# Redesigning a nanobody against an Hsp90 activator homologue domain

The target is an Actinomycetota protein containing an Activator of Hsp90 ATPase homologue 1/2-like C-terminal domain, and the binder is a 116-residue nanobody.

Target sequence: MTVGRSKDAGWMIGVSETVASPVATVWDFMLSQDGLATWLGGDVTLQPEKGAPYETADGTTGEVRGFREHDRVRLTWRPKDRAHESTIQFTVSAKGNKGDKTTLRFHQERLTGPEEREAQRVHWRGVLDTIVHKLGNRD

Starting nanobody: EVQLVESGGGLVQAGGSLRLFCAASGFDFSYYNFAWLRQAPGKRREWVALIFINGFTDYADSVKDRFTISRDNAKNTVSLQMNSLKPEDTAIYFCARYFGSRIELWGQGTQVTVSS

In silico complex, binder last:
Amino acid sequence: MTVGRSKDAGWMIGVSETVASPVATVWDFMLSQDGLATWLGGDVTLQPEKGAPYETADGTTGEVRGFREHDRVRLTWRPKDRAHESTIQFTVSAKGNKGDKTTLRFHQERLTGPEEREAQRVHWRGVLDTIVHKLGNRD
Amino acid sequence: EVQLVESGGGLVQAGGSLRLFCAASGFDFSYYNFAWLRQAPGKRREWVALIFINGFTDYADSVKDRFTISRDNAKNTVSLQMNSLKPEDTAIYFCARYFGSRIELWGQGTQVTVSS
């Protein structure tokens, strides 16, 4: 099995972290202006309807491909300086049975090869670590 | 060998400045977040400043606007510029590496002493 490649999705990457916050708290942060500025870009509002377009202040464009409250957001994604679009998704899911922890995962697919995959892994790790810090769960 | 080595500490009068350096070796510097922490005599170790892979920085309220953390991925160094130093900034300053949310490696520290 080839790690990081799927015939249906091209090359892909995922990063995740568990935070000591309830799902609703993490979700609300991800869609707040501060959260959006961290992982997507500033001055953006996402409409929940599939096909709805978005554009950030720094020129990232795409459209909503999935939006399920307290679960996931899935977008096509093309920053201004990139030659092609990809698909990104974050998910939030409860960890354990006490409602006090959440696993936050970023996933990206339709990458063009292993070099881009590694660059995007570094990018999303940095984004994830920033979000975890802002939520107050750093060591 | 994997290590972090701090330098640049010393004695300085209140209101003065110092610049600390942290040299990293033995690992891929660009994959990690870094922080400066400090420990004053009789006190718990506290974080001071952090810098992430993506360049995001944050600071403890007590040093905000006086200290600036930076990184140089080409030289494998982290720096802490400390301005407007106060006696309460007296501490051993440590460079730390972390991945995700965990501190995994510490330097030995460099002493900063601020006299009134």
């Amino acid at each position: 099995m080839t790690v990081g490649r799927s015939k249906d999705a091209g090359w892909m990457i995922g990063v995740s972290e568990t935070v000591a916050s309830p799902v609703a708290t993490v979700w609300d942060f991800m869609l707040s202006q501060d959260g959006l500025a961290t992982w997507l870009g500033g001055d953006v509002t996402l409409q929940p309807e599939k096909g709805a377009p978005y554009e950030t202040a720094d020129g990232t464009t795409g459209e909503v491909r999935g939006f399920r409250e307290h679960d996931r957001v899935r977008l096509t994604w093309r920053p201004k300086d990139r030659a092609h679009e990809s698909t990104i998704q974050f998910t939030v899911s409860a960890k354990g049975n006490k409602g006090d922890k959440t696993t936050l995962r970023f996933h990206q697919e339709r990458l063009t090869g292993p070099e881009e995959r590694e660059a995007q892994r570094v990018h999303w790790r940095g984004v994830l670590d920033t979000i975890v810090h802002k939520l107050g769960n750093r060591d | 060998e994997v290590q972090l080595v701090e330098s640049g500490g010393g004695l300085v009068q209140a209101g003065g400045s110092l610049r600390l350096f942290c040299a990293a070796s033995g690992f891929d510097f660009s994959y990690y977040n870094f922080a400066w922490l400090r420990q004053a005599p009789g006190k718990r170790r506290e974080w001071v400043a952090l810098i992430f892979i993506n360049g995001f920085t944050d600071y403890a309220d007590s040093v905000k606007d006086r200290f600036t953390i930076s990184r140089d991925n080409a030289k494998n160094t982290v720096s802490l510029q400390m301005n407007s130093l106060k006696p309460e900034d007296t501490a051993i300053y440590f460079c730390a590496r972390y991945f995700g949310s965990r501190i995994e490696l510490w330097g030995q520290g460099t002493q900063v002493t601020v006299s009134s």

The site centres on the target's helical stretch from Val122 to Lys134, with a strand and the chain's tail nearby. The nanobody starts out meeting it through two of its three binding loops, CDR1 and CDR2. Numbering runs sequentially along each chain, not by an antibody scheme. Swaps are always in the nanobody, and the residues they contact are the target's. None of these binders has been made or tested, so every structure and outcome is a prediction.

1. Tyr31Asn + Tyr98Arg. In CDR1, Tyr31 hydrogen-bonds to Glu118 and rests on Val122, while Tyr98 in CDR3 has no lasting contact. The variant is predicted to bind more strongly, and both swaps stay. Asn31 only grazes Glu118, Arg121 and Val122, and Arg98 brushes His133. Elsewhere, the binder's Ile53 settles on Gly126 and its Asp58 gains a hydrogen bond to Asn137, so the benefit may be indirect.

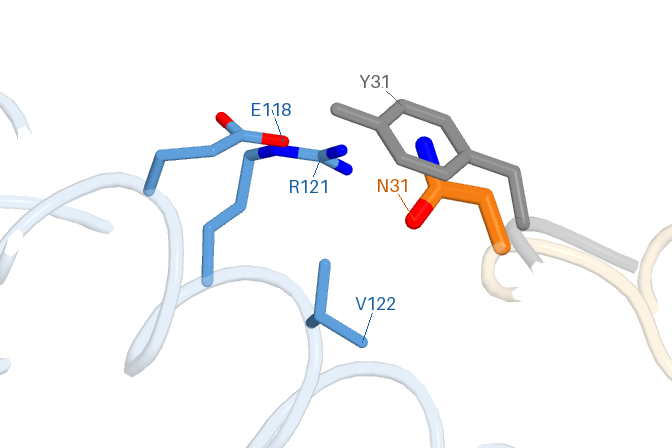
Tyr31Asn beside target Glu118, Arg121 and Val122, with the old side chain gray, the new one orange and target residues blue. In every panel, a dashed line is a polar contact in that particular model; the description keeps to bonds found in a majority of the models.

2. Gly100Ile. This CDR3 glycine just reaches Asp129. Swap in isoleucine and the binder ends up weaker in the prediction, so glycine stays. Ile100 lies against Glu17 and Arg125, and the binder shifts. Its Arg98 and Ser101 engage Asp129 and its Phe99 meets Arg125, but its Asn54 loses a hydrogen bond to Thr130. The cost to CDR2 may outweigh what CDR3 gains.

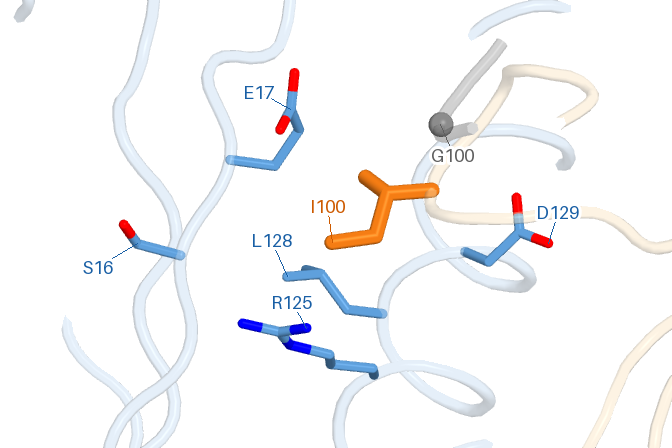
Gly100Ile with target Glu17, Arg125, Leu128 and Asp129.

3. Asn31Lys + Asn33Glu + Arg98Gln. Asn31 skims the Val122 area, Asn33 in CDR1 hydrogen-bonds to Asp129, and Arg98 brushes His133. If tested, this trio is expected to come out far behind the best design so far. No reliable pose emerges. Glu33 would put a negative charge beside the target's acidic Asp129, a plausible but unisolated cause.

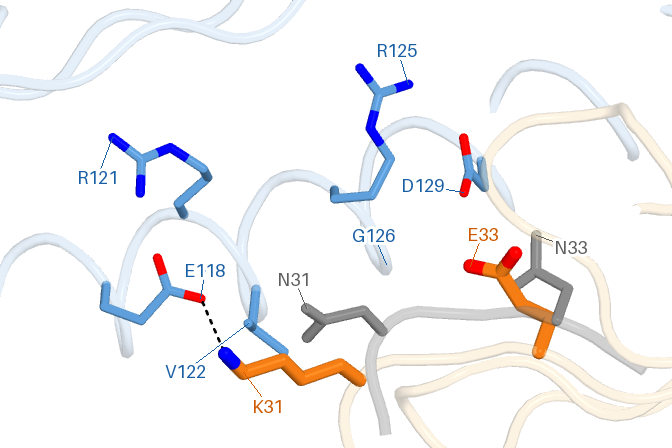
Asn31Lys and Asn33Glu near target Glu118, Val122 and Asp129.

4. Asn31Met + Phe56Leu. Asn31 makes only light contact, while Phe56 in CDR2 lies across Thr130 and Lys134. Carrying both swaps, the binder is predicted to bind much worse, and its placement becomes uncertain. Leucine may not cover the helix as a flat ring does, though Met31 could also contribute.

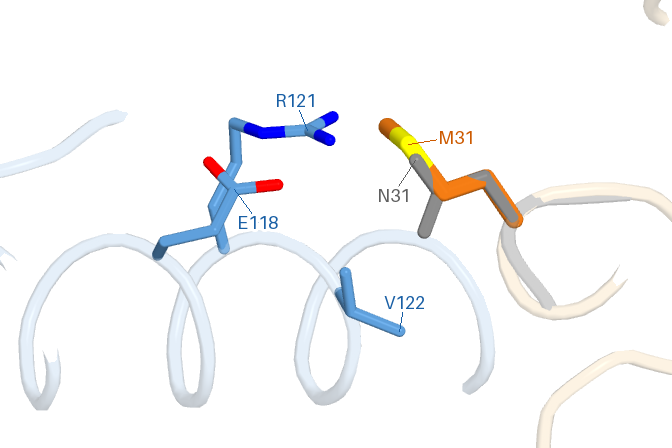
Asn31Met, overlaid on the earlier design's pose, with target Glu118, Arg121 and Val122.

5. Phe52Tyr + Phe56Ile + Asp58Asn. All three sit in CDR2. Phe52 covers Asp129, Thr130 and His133, Phe56 covers Thr130 and Lys134, and Asp58 hydrogen-bonds to His133 and Asn137. Against the best design so far, the set loses heavily on predicted binding. It has no dependable pose, perhaps because adding a hydroxyl, removing a ring and neutralizing a charge all disturb one patch.

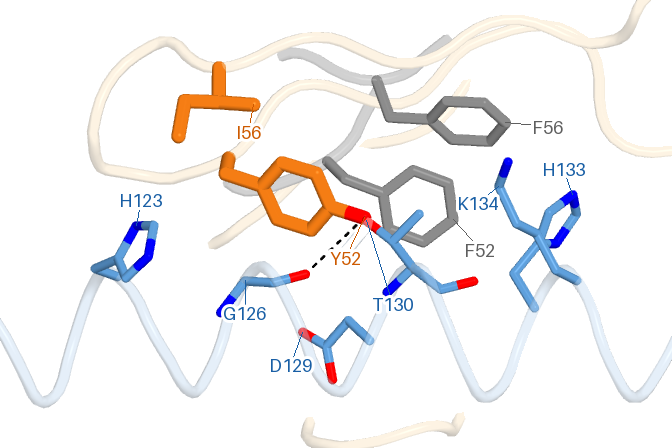
Phe52Tyr and Phe56Ile over target Asp129, Thr130, His133 and Lys134.

6. Ile103Tyr. Ile103, in CDR3, makes no persistent contact. The variant is expected to bind more strongly and becomes the best design so far. Tyr103 also stays clear of the target, so the contacts don't explain the gain.

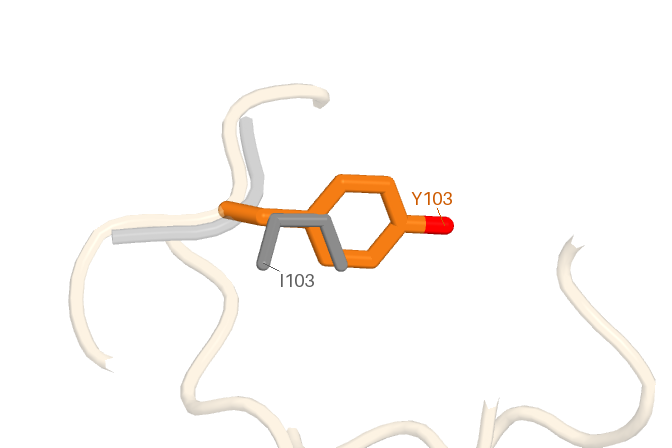
Ile103Tyr, with no target residue close enough to draw.

7. Phe56Ile. This time only the ring on Thr130 and Lys134 changes. Swap in isoleucine and the binder ends up far weaker in the model, with no settled pose. Both side chains are hydrophobic, so the broad aromatic face seems to be what matters. This swap alone could account for round 5.

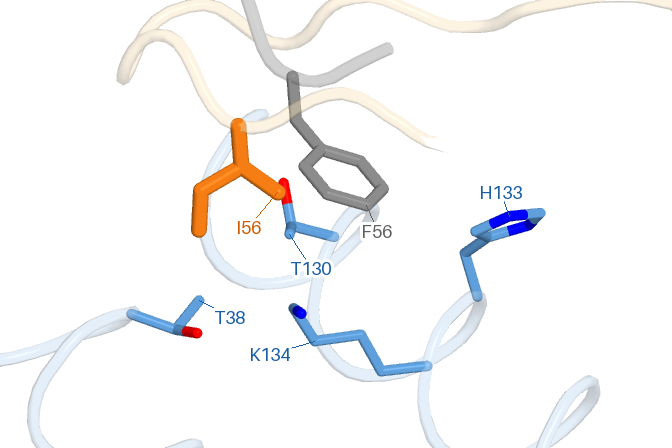
Phe56Ile with target Thr130, His133 and Lys134.

8. Asn54His + Gly100Ile + Ser101Gly. Asn54 in CDR2 rests on Gly126 and hydrogen-bonds to Thr130, Gly100 grazes Asp129, and Ser101 in CDR3 has no regular partner. If tested, this combination is predicted to come out about level with the best design so far, and it is not kept. The binder shifts, with Ile100 meeting Glu17, Asp129 and Val132, and CDR1 gaining contacts with Val122, His123 and Gly126. But His54 only brushes Thr38, and the binder's Phe56 leaves Thr130. Gains and losses appear to cancel.

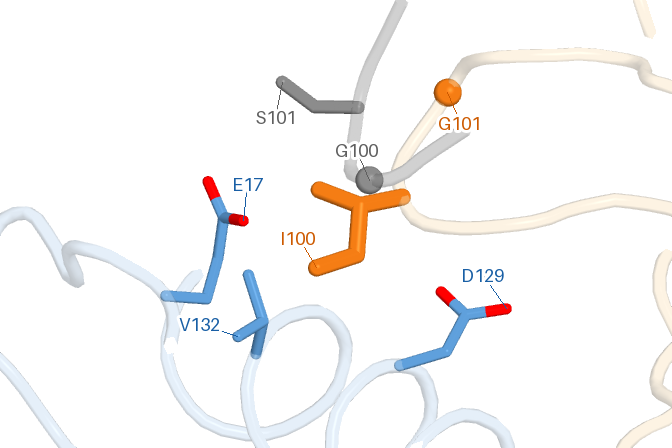
Gly100Ile and Ser101Gly near target Glu17, Asp129 and Val132.

9. Asn33Gly + Asn54His + Gly100Ile. Asn33 hydrogen-bonds to Asp129, Asn54 meets Gly126 and Thr130, and Gly100 lightly touches Asp129. Carrying these swaps, the binder is predicted to bind better, and all three stay. Gly33 gives up its contact, while His54 hydrogen-bonds to His123 and nestles against it and Gly126. Ile100 presses on Glu17 and Asp129, and the latter also takes a salt bridge from the binder's Arg98 and a hydrogen bond from its Ser101 backbone. Trimming position 33 may give CDR3 room there, though no swap can take sole credit.

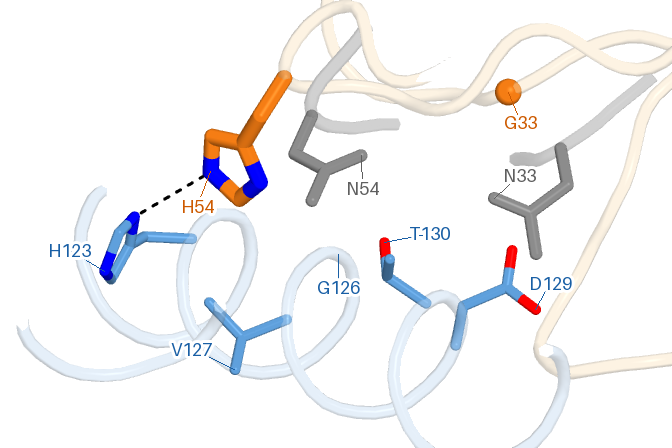
Asn54His and Asn33Gly along target His123, Gly126, Asp129 and Thr130.

10. Phe52Trp + Ser101Gln. Phe52 sits on Asp129, Thr130 and His133, and Ser101 bonds to Asp129 through its backbone. Against the best design so far, the pair loses by a wide margin on computed binding. The model cannot place it convincingly. Both swaps add bulk around the target's Asp129, so either may crowd it.

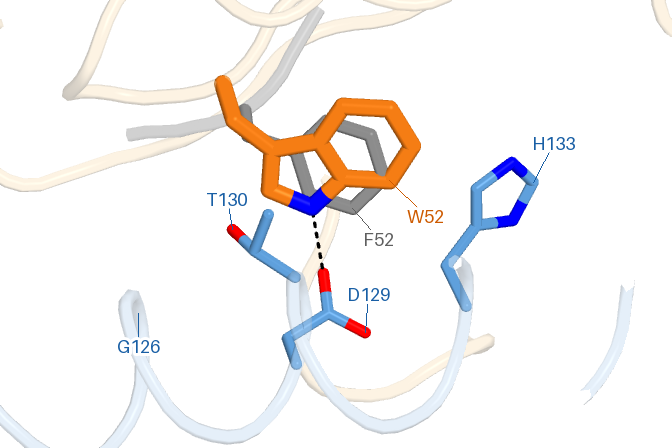
Phe52Trp with target Gly126, Asp129, Thr130 and His133.

11. Asn31Val + His54Asn + Arg98Asn. Asn31 now leans on Val122, His54 engages His123 and Gly126, and Arg98 pairs with Asp129. The variant is predicted to bind far less strongly, and no clear pose appears. Losing the histidine ring and the salt bridge together is a reasonable explanation, though the three effects can't be separated.

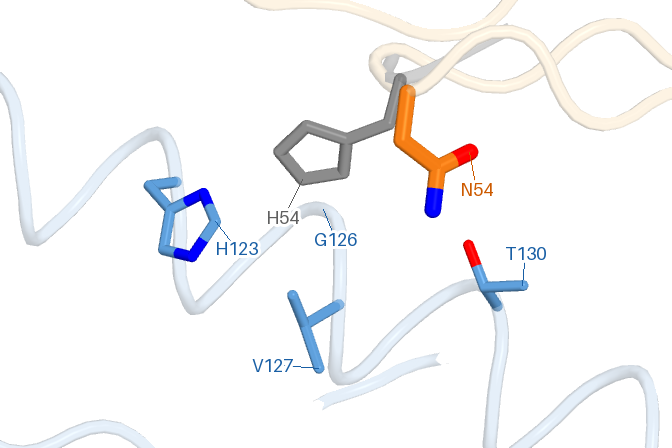
His54Asn, overlaid on the earlier design's pose, with target His123, Gly126, Val127 and Thr130.

12. Ile53Ala. Ile53, in CDR2, sits against Gly126. Swap in alanine and the computed binder ends up much weaker, without a trustworthy pose. Glycine leaves a shallow hollow on a helix, which isoleucine can presumably fill and alanine cannot.

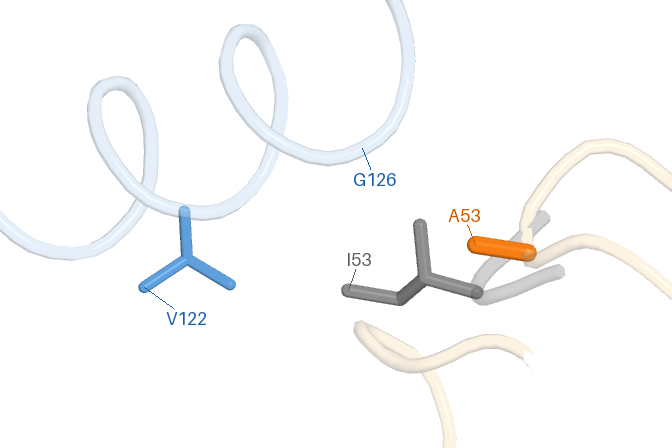
Ile53Ala facing target Val122 and Gly126.

13. Leu50Lys + Phe56Ile + Ser101Tyr. Leu50 in CDR2 contacts His133, Phe56 covers Thr130 and Lys134, and Ser101's backbone holds Asp129. If tested, this set is expected to come out far behind the best design so far. Its position on the target is unresolved. Phe56Ile was damaging alone, so this says little about the other two swaps.

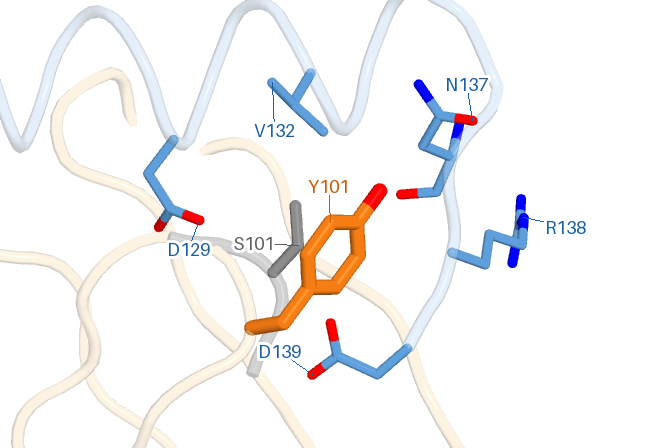
Ser101Tyr near target Asp129, Val132, Arg138 and Asp139.

14. Ser101Gly. The serine's hydrogen bond to Asp129 comes from its backbone. Carrying glycine, the binder is expected to bind better, and the swap stays. That bond survives, while the binder's Arg98 adds a salt bridge to Asp139 and its Tyr103 settles against the same residue. Glycine's small size and flexibility may let CDR3 reach the target's tail.

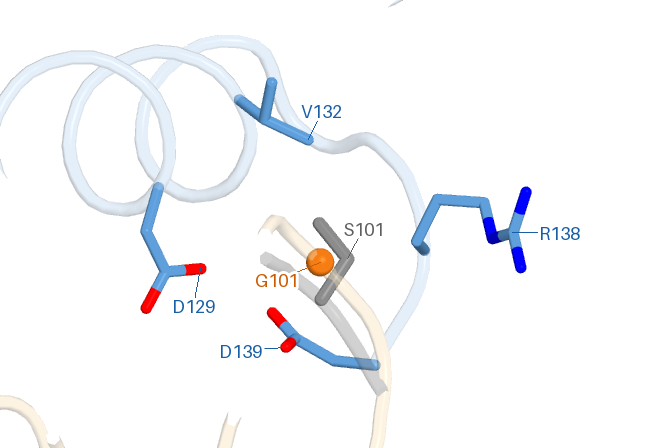
Ser101Gly with target Asp129, Val132, Arg138 and Asp139.

15. Phe99Gln + Ile100Asn. In CDR3, Phe99 lies on Arg125, and Ile100 now rests on Glu17 and Leu128. Against the best design so far, the pair loses badly on modelled binding. Gln99 keeps no consistent contact, and Asn100 only skims Glu17, Arg125 and Asp129. Even charged residues have greasy stems, which these polar replacements probably cover poorly.

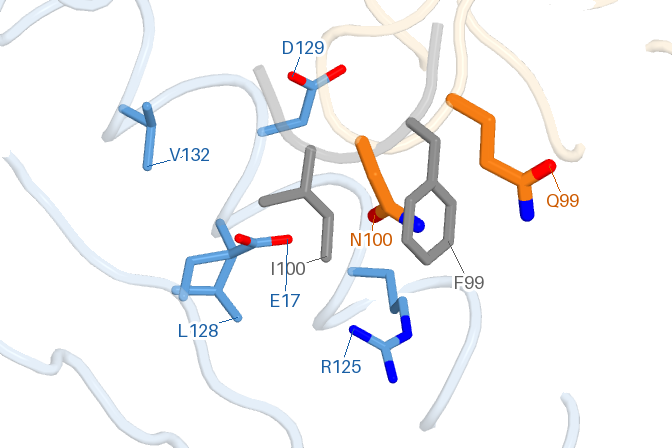
Phe99Gln and Ile100Asn beside target Glu17, Arg125, Leu128 and Asp129.

16. Thr57Ile. Thr57, in CDR2, has no regular contact. The variant is predicted to bind about as strongly, and threonine stays. Ile57 finds no partner either, as expected if this side chain faces away from the target.

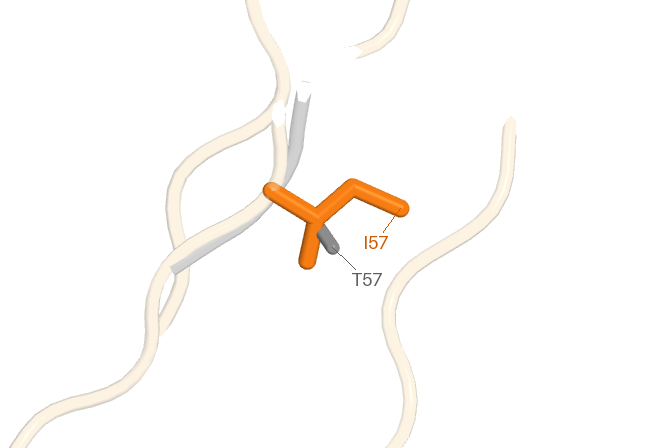
Thr57Ile, with no target residue within drawing range.

17. Tyr32Pro + Arg98Leu + Ile100Leu. Tyr32 in CDR1 has no lasting contact, Arg98 bridges Asp129 and Asp139, and Ile100 meets Glu17 and Leu128. Swap in all three and the binder ends up far weaker by prediction, with no credible pose. Leu98 cannot form salt bridges, but proline might also distort CDR1, and Leu100 may fit differently.

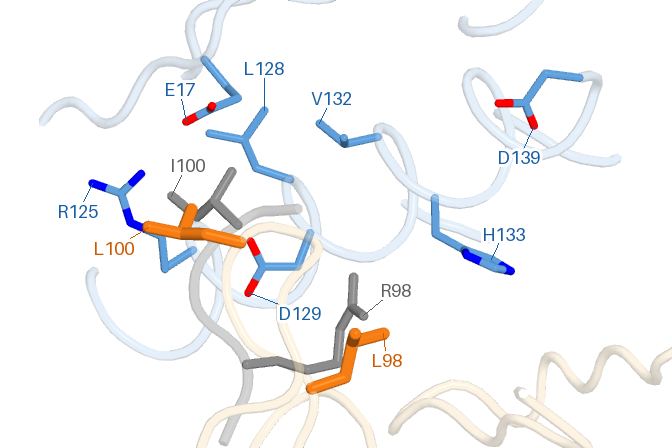
Arg98Leu and Ile100Leu near target Glu17, Leu128, Asp129 and Asp139.

The best design overall comes from round 14 and carries Tyr31Asn + Asn33Gly + Asn54His + Tyr98Arg + Gly100Ile + Ser101Gly + Ile103Tyr. It is predicted to bind far better than the starting nanobody, with a confidently modelled interface.

Final nanobody: EVQLVESGGGLVQAGGSLRLFCAASGFDFSNYGFAWLRQAPGKRREWVALIFIHGFTDYADSVKDRFTISRDNAKNTVSLQMNSLKPEDTAIYFCARRFIGRYELWGQGTQVTVSS

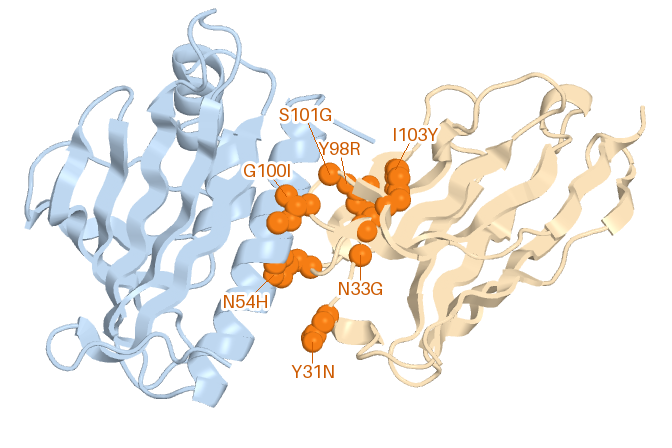
The whole final complex, with the target pale blue, the binder pale orange and side chains that differ from the start as orange spheres.

The predictions favor a binder that covers this helix with hydrophobic side chains from CDR2. The clearest needs are an aromatic Phe56 over the target's Thr130 and Lys134, and a bulky Ile53 against its Gly126. Around them, the binder's Trp47, Leu50, Phe52 and Asp58 gather at His133, while its His54 hydrogen-bonds to His123.

In CDR3, the predictions favor a positive Arg98 between the target's Asp129 and Asp139, hydrophobic residues at 99 and 100 against its Arg125, Glu17 and Leu128, and glycine at 101. The binder's Tyr103 also bonds to Asp139, and its Arg102 pairs with Glu17, though close to the like-charged Arg138. Ile100 depends on context, appearing in an improved design only alongside Gly33 and His54.

The modelling argues most directly against shrinking binder position 53, replacing the ring at 56 with an aliphatic side chain, or making 99 and 100 both polar. Combined swaps also suggest avoiding an acid at 33, extra bulk at 52 or 101, and loss of the charge at 98.